Substitutions in a minibinder against a bacterial DUF1801 protein

The starting design is a helical minibinder of 90 residues, modelled with its first two helices lying against a bacterial DUF1801 domain-containing protein. Every structure and outcome here reflects how a computer model sees the interface, and none comes from an experiment.

Target: MLELRELIFQTASAVEGAGEIQETLKWGEPAYLTTKTRAGTTVRIGWKANAPERYAMYFHCQTNLIDTFRTLFPDDLRFEGNRAIVFDVGESIPREALSRCVAAALTYHLRKRKGKKPKPRTSR

Starting design: NRKKLIKKIEREAIELEKEIEREGMEMNKKYGLEEDAFSNYKDMVEMYVYNIFELADKNPKKGLKMLKKFRTKFSKKLMKLVKEAIKRQQ

Folding the sequences together gives this model.
């Protein structure tokens, strides 16, 4: 669990535009937000109920990020539904692939903005 | 002024989100909401808050309108999940 937290912060510091990450609780789970920049969508970490040997990293399903990750990393990562990358305790974490997924989430809105010329917006 | 209204909208949206989270978690604990439906509910709440923030930056009056609908919109959705869960237990 601490390894995933560390990876999220390391990824955020390495990727341009995400800014400072806010760590908080959302729905009782650790959540990682780009509150100041609004550059990305929320990444969450959670345990499976009644399965203490399994945990997951959750992404917003409305972004279709999981479908993208499934296409890019079909052999590196295990997915559940339209929002989760799943892990077993003791399993080696594929840090390179996962870091790319986290980076995509933390810059999701920023990347959509770069597809348009910025309008005059005074504060963000 | 404009900046003060935007910050007020953002503060109230965060407060409402916390209340909605508490109620959702309470109902899930009490009734055992269907996992996929509850997960979608969570995502919709979080995206609604993001959309309030983005709209308020462009047009605070419209952002405020969206904020005022927040509670009612998600109370109705949560009630549907609870009714479904109760039917499954019968």
């Amino acid at each position: 669990m601490l390894e995933l937290r560390e990876l999220i912060f390391q990824t955020a510091s390495a990727v341009e535009g995400a800014g400072e990450i806010q760590e908080t609780l959302k729905w009782g789970e650790p959540a990682y937000l780009t509150t100041k920049t609004r550059a990305g969508t929320t990444v969450r970490i959670g345990w499976k109920a009644n399965a203490p040997e399994r945990y997951a990293m959750y992404f917003h399903c409305q972004t279709n990020l999981i479908d993208t990750f499934r296409t890019l990393f079909p052999d590196d990562l295990r997915f559940e539904g339209n929002r989760a990358i799943v892990f077993d305790v003791g399993e080696s974490i594929p840090r390179e692939a996962l870091s790319r997924c986290v980076a995509a989430a933390l810059t999701y809105h920023l990347r959509k903005r770069k597809g348009k010329k910025p309008k005059p917006r005074t504060s963000r | 002024n404009r900046k003060k209204l935007i910050k007020k909208i953002e503060r109230e949206a965060i407060e409402l989100e916390k209340e909605i989270e508490r109620e959702g978690m309470e109902m899930n604990k009490k009734y055992g909401l269907e996992e996929d439906a509850f997960s979608n509910y969570k995502d919709m709440v979080e995206m609604y808050v993001y959309n309030i923030f983005e709209l308020a930056d462009k047009n605070p009056k419209k952002g405020l309108k969206m904020l005022k609908k927040f509670r009612t919109k998600f109370s109705k959705k949560l009630m549907k999940l609870v009714k479904e869960a109760i039917k499954r237990q019968q």

Residues belong to the binder unless marked as the target's. E21 and M25 of helix 1 join F38, Y41, K42 and V45 of helix 2 around target W27, a loop tryptophan. D43 forms salt bridges with target R44 and R83, while M47 and Y50 rest against target H60 and H109, respectively. E10, E54 and D57 all pair with target R38. Each mutant is built from the running best and compared with it.

1. Is the binder predicted to bind worse after F38Y and S39G? No, it is predicted to bind far better. Both positions are in helix 2. Tyrosine keeps the aromatic contact that phenylalanine made with target W27. Serine rested against target R83, whereas glycine hydrogen-bonds to it through the backbone. N40 also meets target C61, and Y50 gains a hydrogen bond to target R113. Removing a side chain may let the helix settle closer, although the two substitutions cannot be credited separately. Both are carried forward.

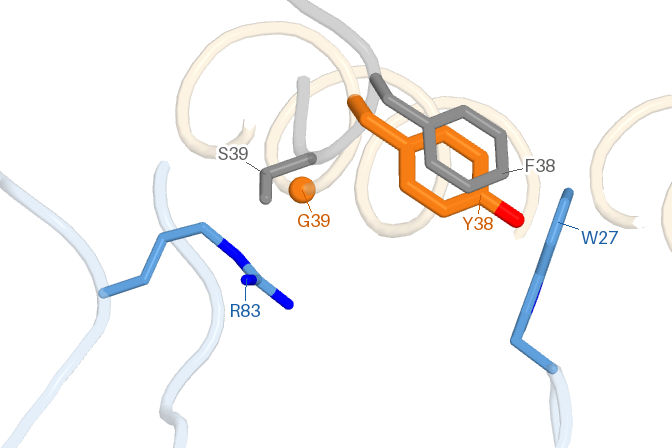
S39G and F38Y beside target W27 and R83, with old side chains in gray, new ones in orange and target residues in blue. Each close-up shows one of several predicted models, with close polar atoms joined by dashes; the text goes by what most predictions agree on, which may be fewer bonds.

2. How does K42E affect the predicted thermodynamic favourability of binding? It goes down sharply. In helix 2, K42 lies against target W27 and forms a salt bridge with target E29, despite the like charge of target R83 nearby. With glutamate, the model cannot place the binder reliably. Reversing the charge probably turns attraction to target E29 into repulsion, outweighing any relief near the arginine. K42 stays.

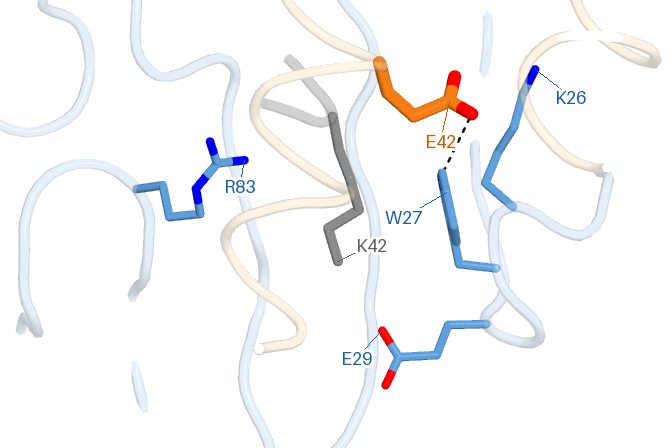
K42E with target K26, W27, E29 and R83.

3. Would you expect E17D, Y41F and E46K to destabilise the complex? Yes, a large destabilisation is predicted. E17 in helix 1 pairs with target K26. In helix 2, Y41 touches target W27, and E46 hydrogen-bonds to target T42 and pairs with target R44. The mutant has no dependable docking position. A lysine facing that arginine is a plausible cause, but the shorter acid at 17 or the missing hydroxyl at 41 could contribute. None is kept.

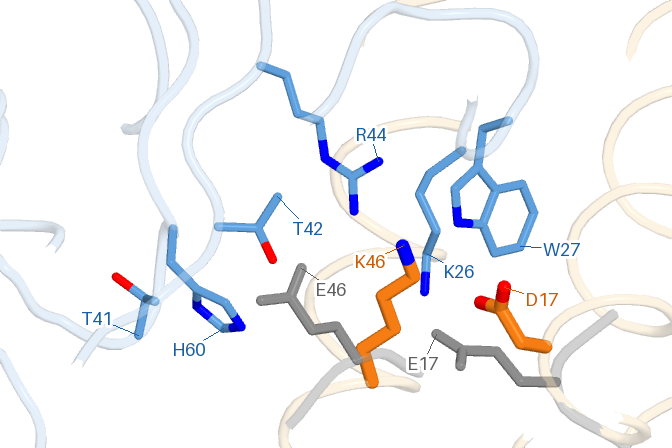
E46K and E17D, overlaid on the earlier design's pose, with target K26, W27, T42 and R44.

4. Do E10L and E21G make this a worse binder than the running best? Yes, a far worse one in the prediction. Both are in helix 1. Leucine gives up the salt bridge from E10 to target R38 and finds no lasting contact. E21 lay against target K26 and W27 and hydrogen-bonded to the tryptophan's backbone, while glycine only grazes that residue. The helix seems to lose two anchors at once, and both glutamates are retained.

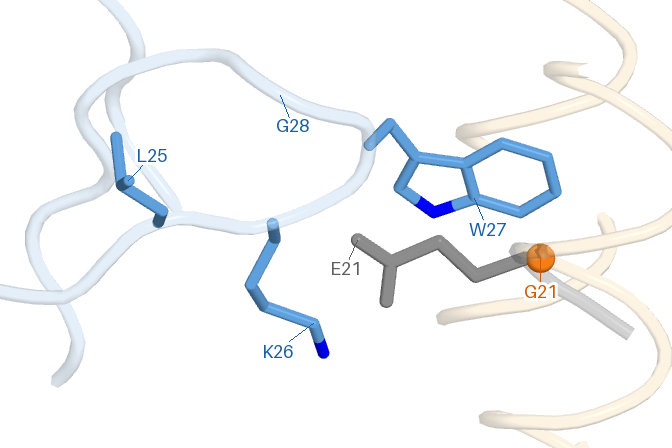
E21G beside target L25, K26, W27 and G28.

5. What happens to the computed favourability of binding with I20L, G39E and E54Q? It falls a long way. Position 20 in helix 1 merely brushes target W27 with either side chain. Position 54 in helix 2 trades a faint contact with target R113 for one with target R38. E39 gains a salt bridge to target R44, but the backbone hydrogen bond to target R83 goes, as do the contacts of N40 with target C61 and K42 with target E29. The new side chain may displace its neighbours from the surface. The running best stands.

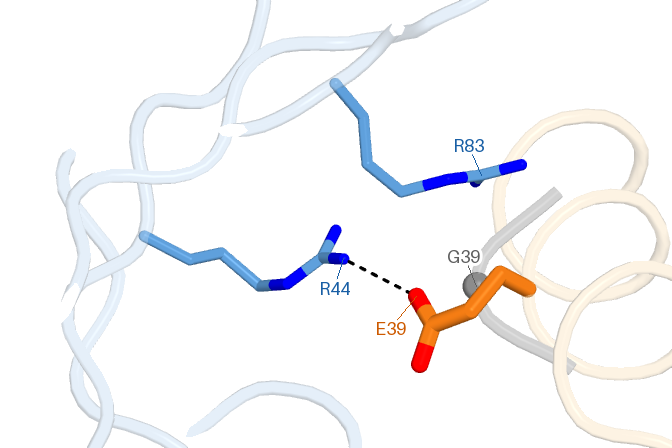
G39E with target R44 and R83.

6. Should M25E, K42Q and M47F destabilise the complex? Yes, the model expects it to be much less stable. E25 keeps methionine's contact with target W27 and adds hydrogen bonds to that loop's backbone. Q42 hydrogen-bonds to target R44 but cannot form lysine's salt bridge with target E29. F47, in helix 2, extends methionine's contacts with target H60 and H109 to target T41, Q62 and T63. Meanwhile, E21 loses its hydrogen bond to target W27. The added contacts may not repay the lost ones, and the mutant is dropped.

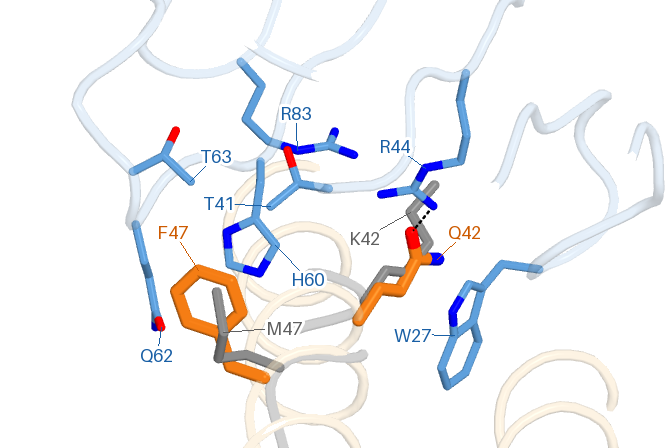
M47F and K42Q among target W27, T41, R44, H60, Q62 and T63.

7. Is predicted binding worse after Y38F, V45K and E54Q? Yes, it is much worse. Of these helix 2 residues, Y38 and V45 flank target W27, and E54 only skims target R113. No trustworthy arrangement emerges for the mutant. Phenylalanine already sat against the tryptophan in the starting design, so suspicion falls more on replacing the compact, nonpolar valine with a long, charged lysine, though that substitution is not tested alone. All three are discarded.

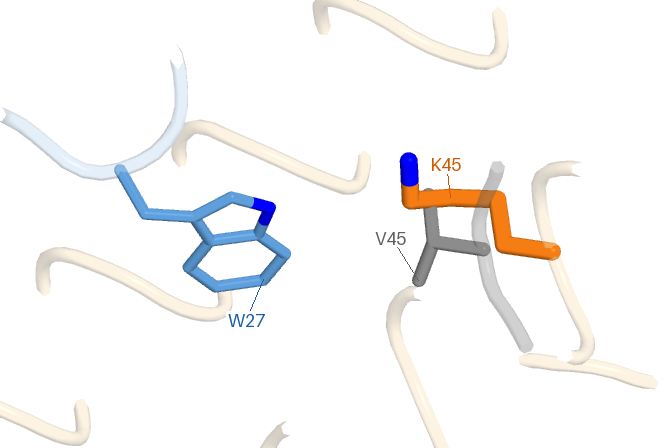
V45K next to target W27.

8. How is the modelled favourability of binding affected by E46D? It goes up. In the middle of helix 2, glutamate touched target T42, hydrogen-bonded to its side chain and backbone, and paired with target R44. Aspartate, one carbon shorter, keeps just a hydrogen bond to the threonine, and D43 takes over the salt bridge to the arginine. The shorter acid may fit with less strain while leaving that partner to its neighbour. E46D joins the running best.

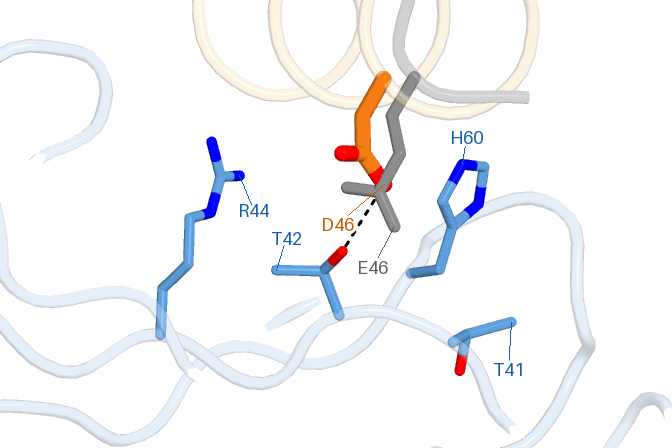
E46D with target T41, T42, R44 and H60.

9. Would you expect E17V, Y38H and M44I to make the complex less stable? Yes, it is predicted to be far less stable. E17 pairs with target K26, Y38 leans on target W27, and M44 in helix 2 lightly touches target H60 and Q62. The mutant's placement is too uncertain to read new contacts. Valine cannot make the salt bridge, and histidine offers a smaller, more polar ring, so either might be responsible. Nothing is carried forward.

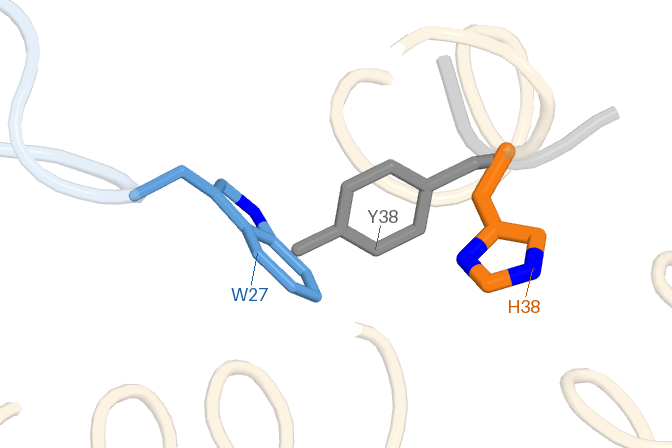
Y38H beside target W27.

10. Does the model rate the binder worse with M25F and E54Y? Yes, considerably worse. Methionine in helix 1 sat against target W27, which phenylalanine hardly reaches. E54 pairs with target R38 in the running best, whereas tyrosine finds no steady partner. The binder shifts, separating E21 from target K26 and Y50 from target R38. Rigid rings appear to be poor replacements for the flexible methionine, the acid or both, and neither is adopted.

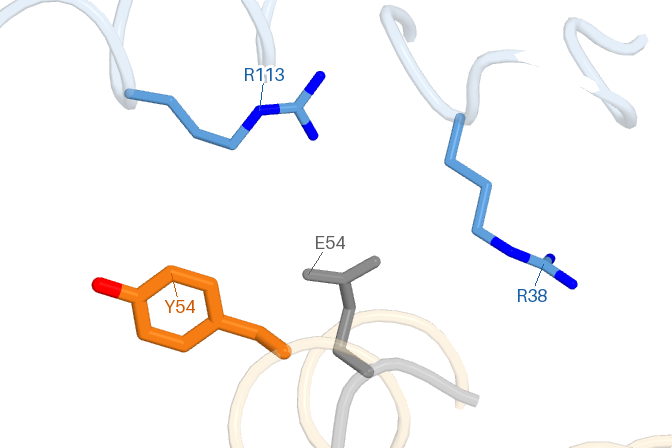
E54Y with target R38 and R113.

11. What does N40L do to the predicted favourability of binding? It lowers it greatly. Asparagine, early in helix 2, rests against target C61. Leucine meets target H109 instead, as the whole binder moves. D46 picks up target K26 and H60, but M47 loses target H109. The more hydrophobic side chain seems to favour a different, poorer seating. N40 remains.

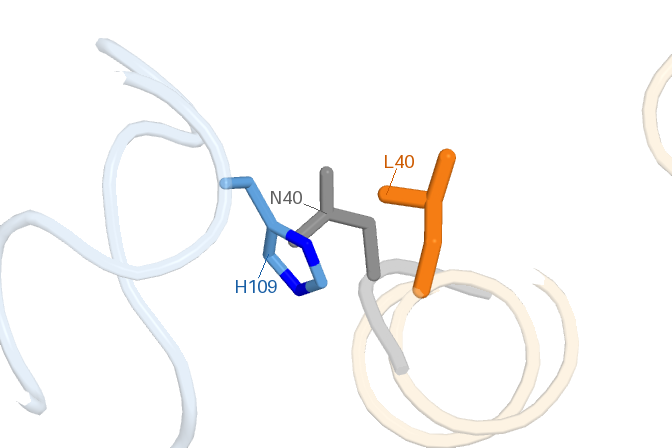
N40L near target H109, with the old binder overlaid on the new pose.

12. Is G39Y expected to destabilise the complex? Yes, the complex is likely destabilised. Tyrosine lies against target Y58 and R83, in place of glycine's backbone hydrogen bond to the arginine. D36 and D46 gain salt bridges, but N40 loses target C61 and K42 loses target E29, just as in the G39E mutant. Because this substitution stands alone, it supports the inference that a bulky side chain here disturbs the neighbouring contacts. Glycine is kept.

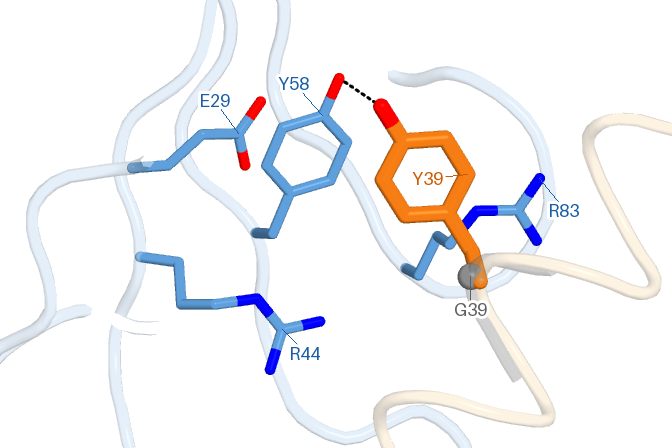
G39Y among target E29, R44, Y58 and R83.

13. Is the binder a worse one after N40D, according to the prediction? Yes, far worse. Aspartate keeps asparagine's contact with target C61 and adds a salt bridge to target R83. Elsewhere, however, E10 loses target R38, E35 loses target K48 and approaches the like charge of target E29, and Y38 leaves target W27. The new attraction may pull the binder out of line. Together with N40L, this suggests a preference for a neutral, polar side chain, and asparagine stays.

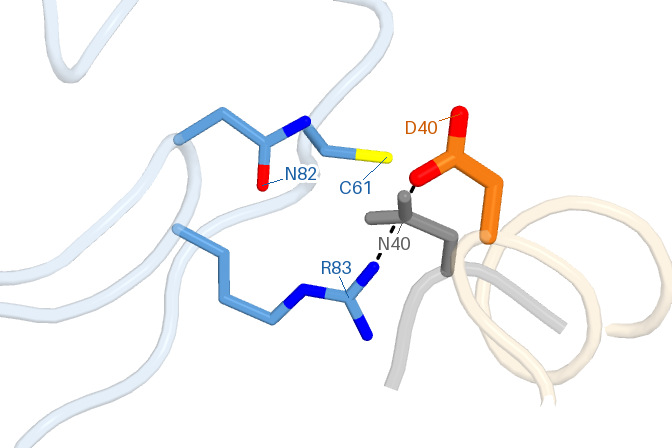
N40D with target C61, N82 and R83.

14. How does the computed favourability of binding respond to K42M, D46E and G63A? It decreases. Methionine preserves lysine's contact with target W27 but not the salt bridge to target E29. E46 regains its bonds to the target T42 backbone and target R44, while Y50 and D57 lose target R38. Position 63, in helix 3, has no steady target contact either way. The result fits the earlier preferences for lysine at 42 and aspartate at 46 without separating them. The running best is unchanged.

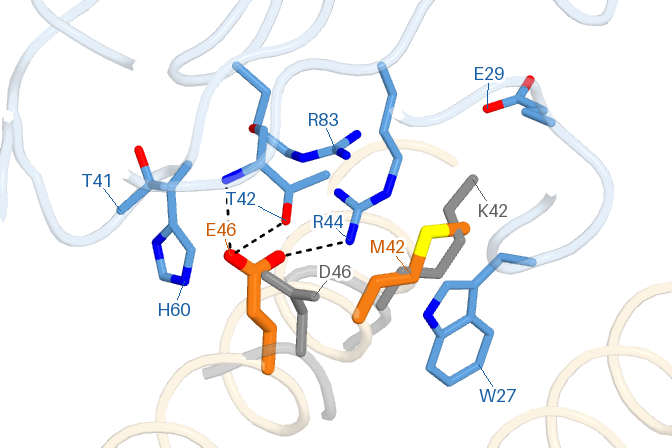
D46E and K42M with target W27, E29, T42, R44 and H60.

15. Would E10I, G39E and F53Q be expected to destabilise the complex? Yes, predicted stability drops. Isoleucine reduces the E10 salt bridge with target R38 to a glancing contact, while Q53 in helix 2 touches that arginine as phenylalanine did. E39 again exchanges the backbone hydrogen bond to target R83 for a salt bridge to target R44, and again N40 and K42 lose target C61 and E29. That recurring pattern points to position 39, though the lost acid at 10 may also matter. The mutant is set aside.

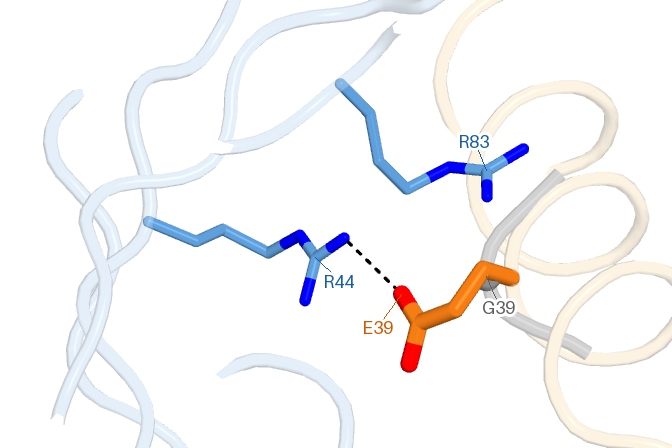
G39E facing target R44 and R83.

16. Is modelled binding worse with E21V than in the running best? Yes, by a wide margin. Glutamate reaches from helix 1 along target K26 and W27 to hydrogen-bond with the tryptophan's backbone. With valine, the model finds no convincing way to seat the binder. A short, branched, nonpolar side chain cannot make that bond, which probably helps hold the helix against the loop. E21 is retained.

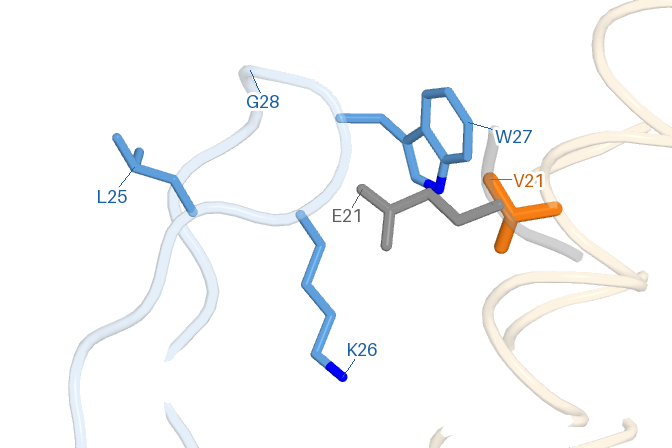
E21V beside target L25, K26, W27 and G28.

17. How do E21W, D46Y and E54Y affect the predicted favourability of binding? It goes down steeply. The three acids engage the target W27 backbone, target T42 and target R38, respectively. With large aromatic rings in their place, the binder's position becomes uncertain. Lost polar bonds and crowding are both plausible causes, and the blame cannot be divided. None of these is kept.

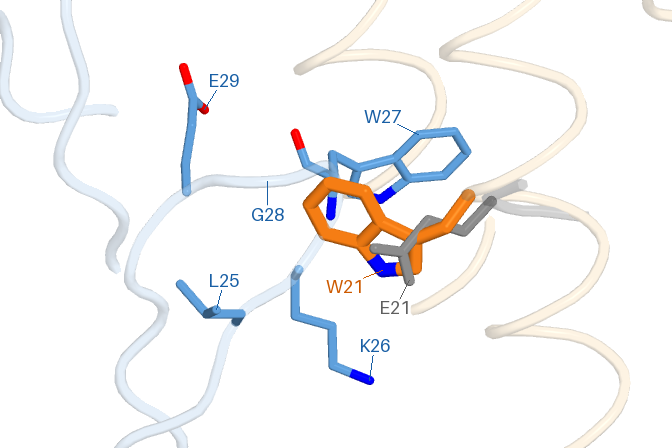
E21W, overlaid on the earlier design's pose, with target K26, W27, G28 and E29.

18. Would you expect E26R, Y50F and T72K to destabilise the complex? No, the complex is likely stabilised. Positions 26 in helix 1 and 72 in helix 3 make no lasting target contact before or after. In helix 2, F50 keeps tyrosine's ring contacts with target R38 and H109 while giving up its hydrogen bond to target R113. N40 gains a hydrogen bond to target N82. The hydroxyl appears dispensable, but the contacts do not clearly explain the gain or assign it to one substitution. All three are carried forward.

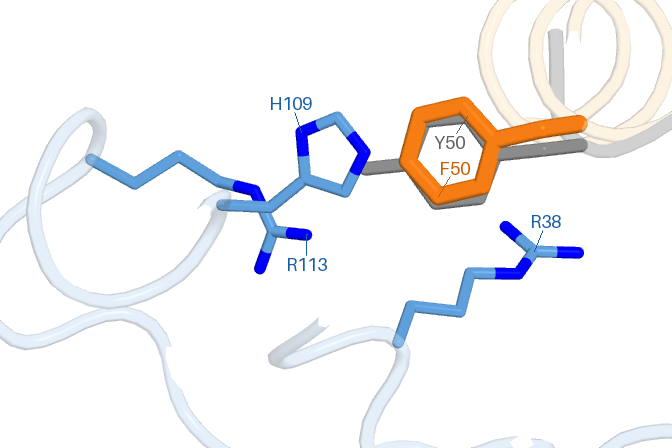
Y50F with target R38, H109 and R113.

This mutant is the best design overall. It carries E26R, F38Y, S39G, E46D, Y50F and T72K, and is predicted to bind far better than the starting design, with a confidently modelled interface. That interface also takes in the target's C-terminal tail, where E17 and D46 pair with target R124, E54 with target K116, and D57 with target K119.

Final design: NRKKLIKKIEREAIELEKEIEREGMRMNKKYGLEEDAYGNYKDMVDMYVFNIFELADKNPKKGLKMLKKFRKKFSKKLMKLVKEAIKRQQ

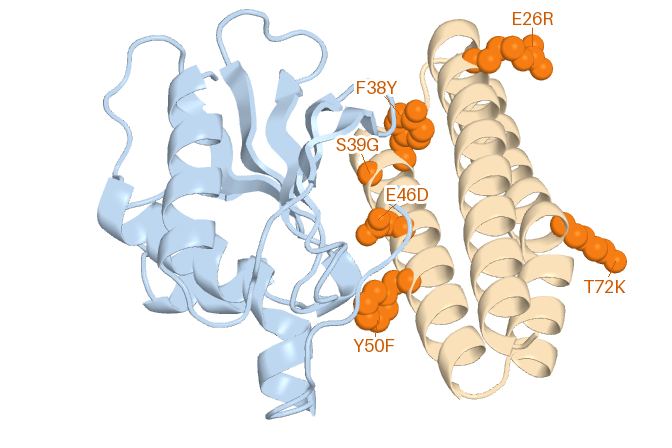
The whole final complex, with the target in pale blue, the binder in pale orange and side chains that differ from the start as orange spheres.

The predictions favour a binder that surrounds target W27 with aromatic rings at 38 and 41 and nonpolar side chains at 25 and 45. Glutamate at 21 bonds to that residue's backbone, and lysine at 42 lies against it while reaching target E29. Near target R83 and C61, they favour glycine at 39, neutral asparagine at 40 and an acid at 43, with the short aspartate at 46 for target T42. M47 and an aromatic ring at 50 cover target H60 and H109. Acids at 10, 54 and 57 face target R38, and one at 17 faces target K26, although these were changed only in combination or not at all.

The predictions disfavour bulk at 39, leucine or aspartate at 40, a negative charge at 42 and the loss of glutamate at 21. Although this surface is rich in positive charge, an extra salt bridge is a poor trade in these models when it costs the contacts around it.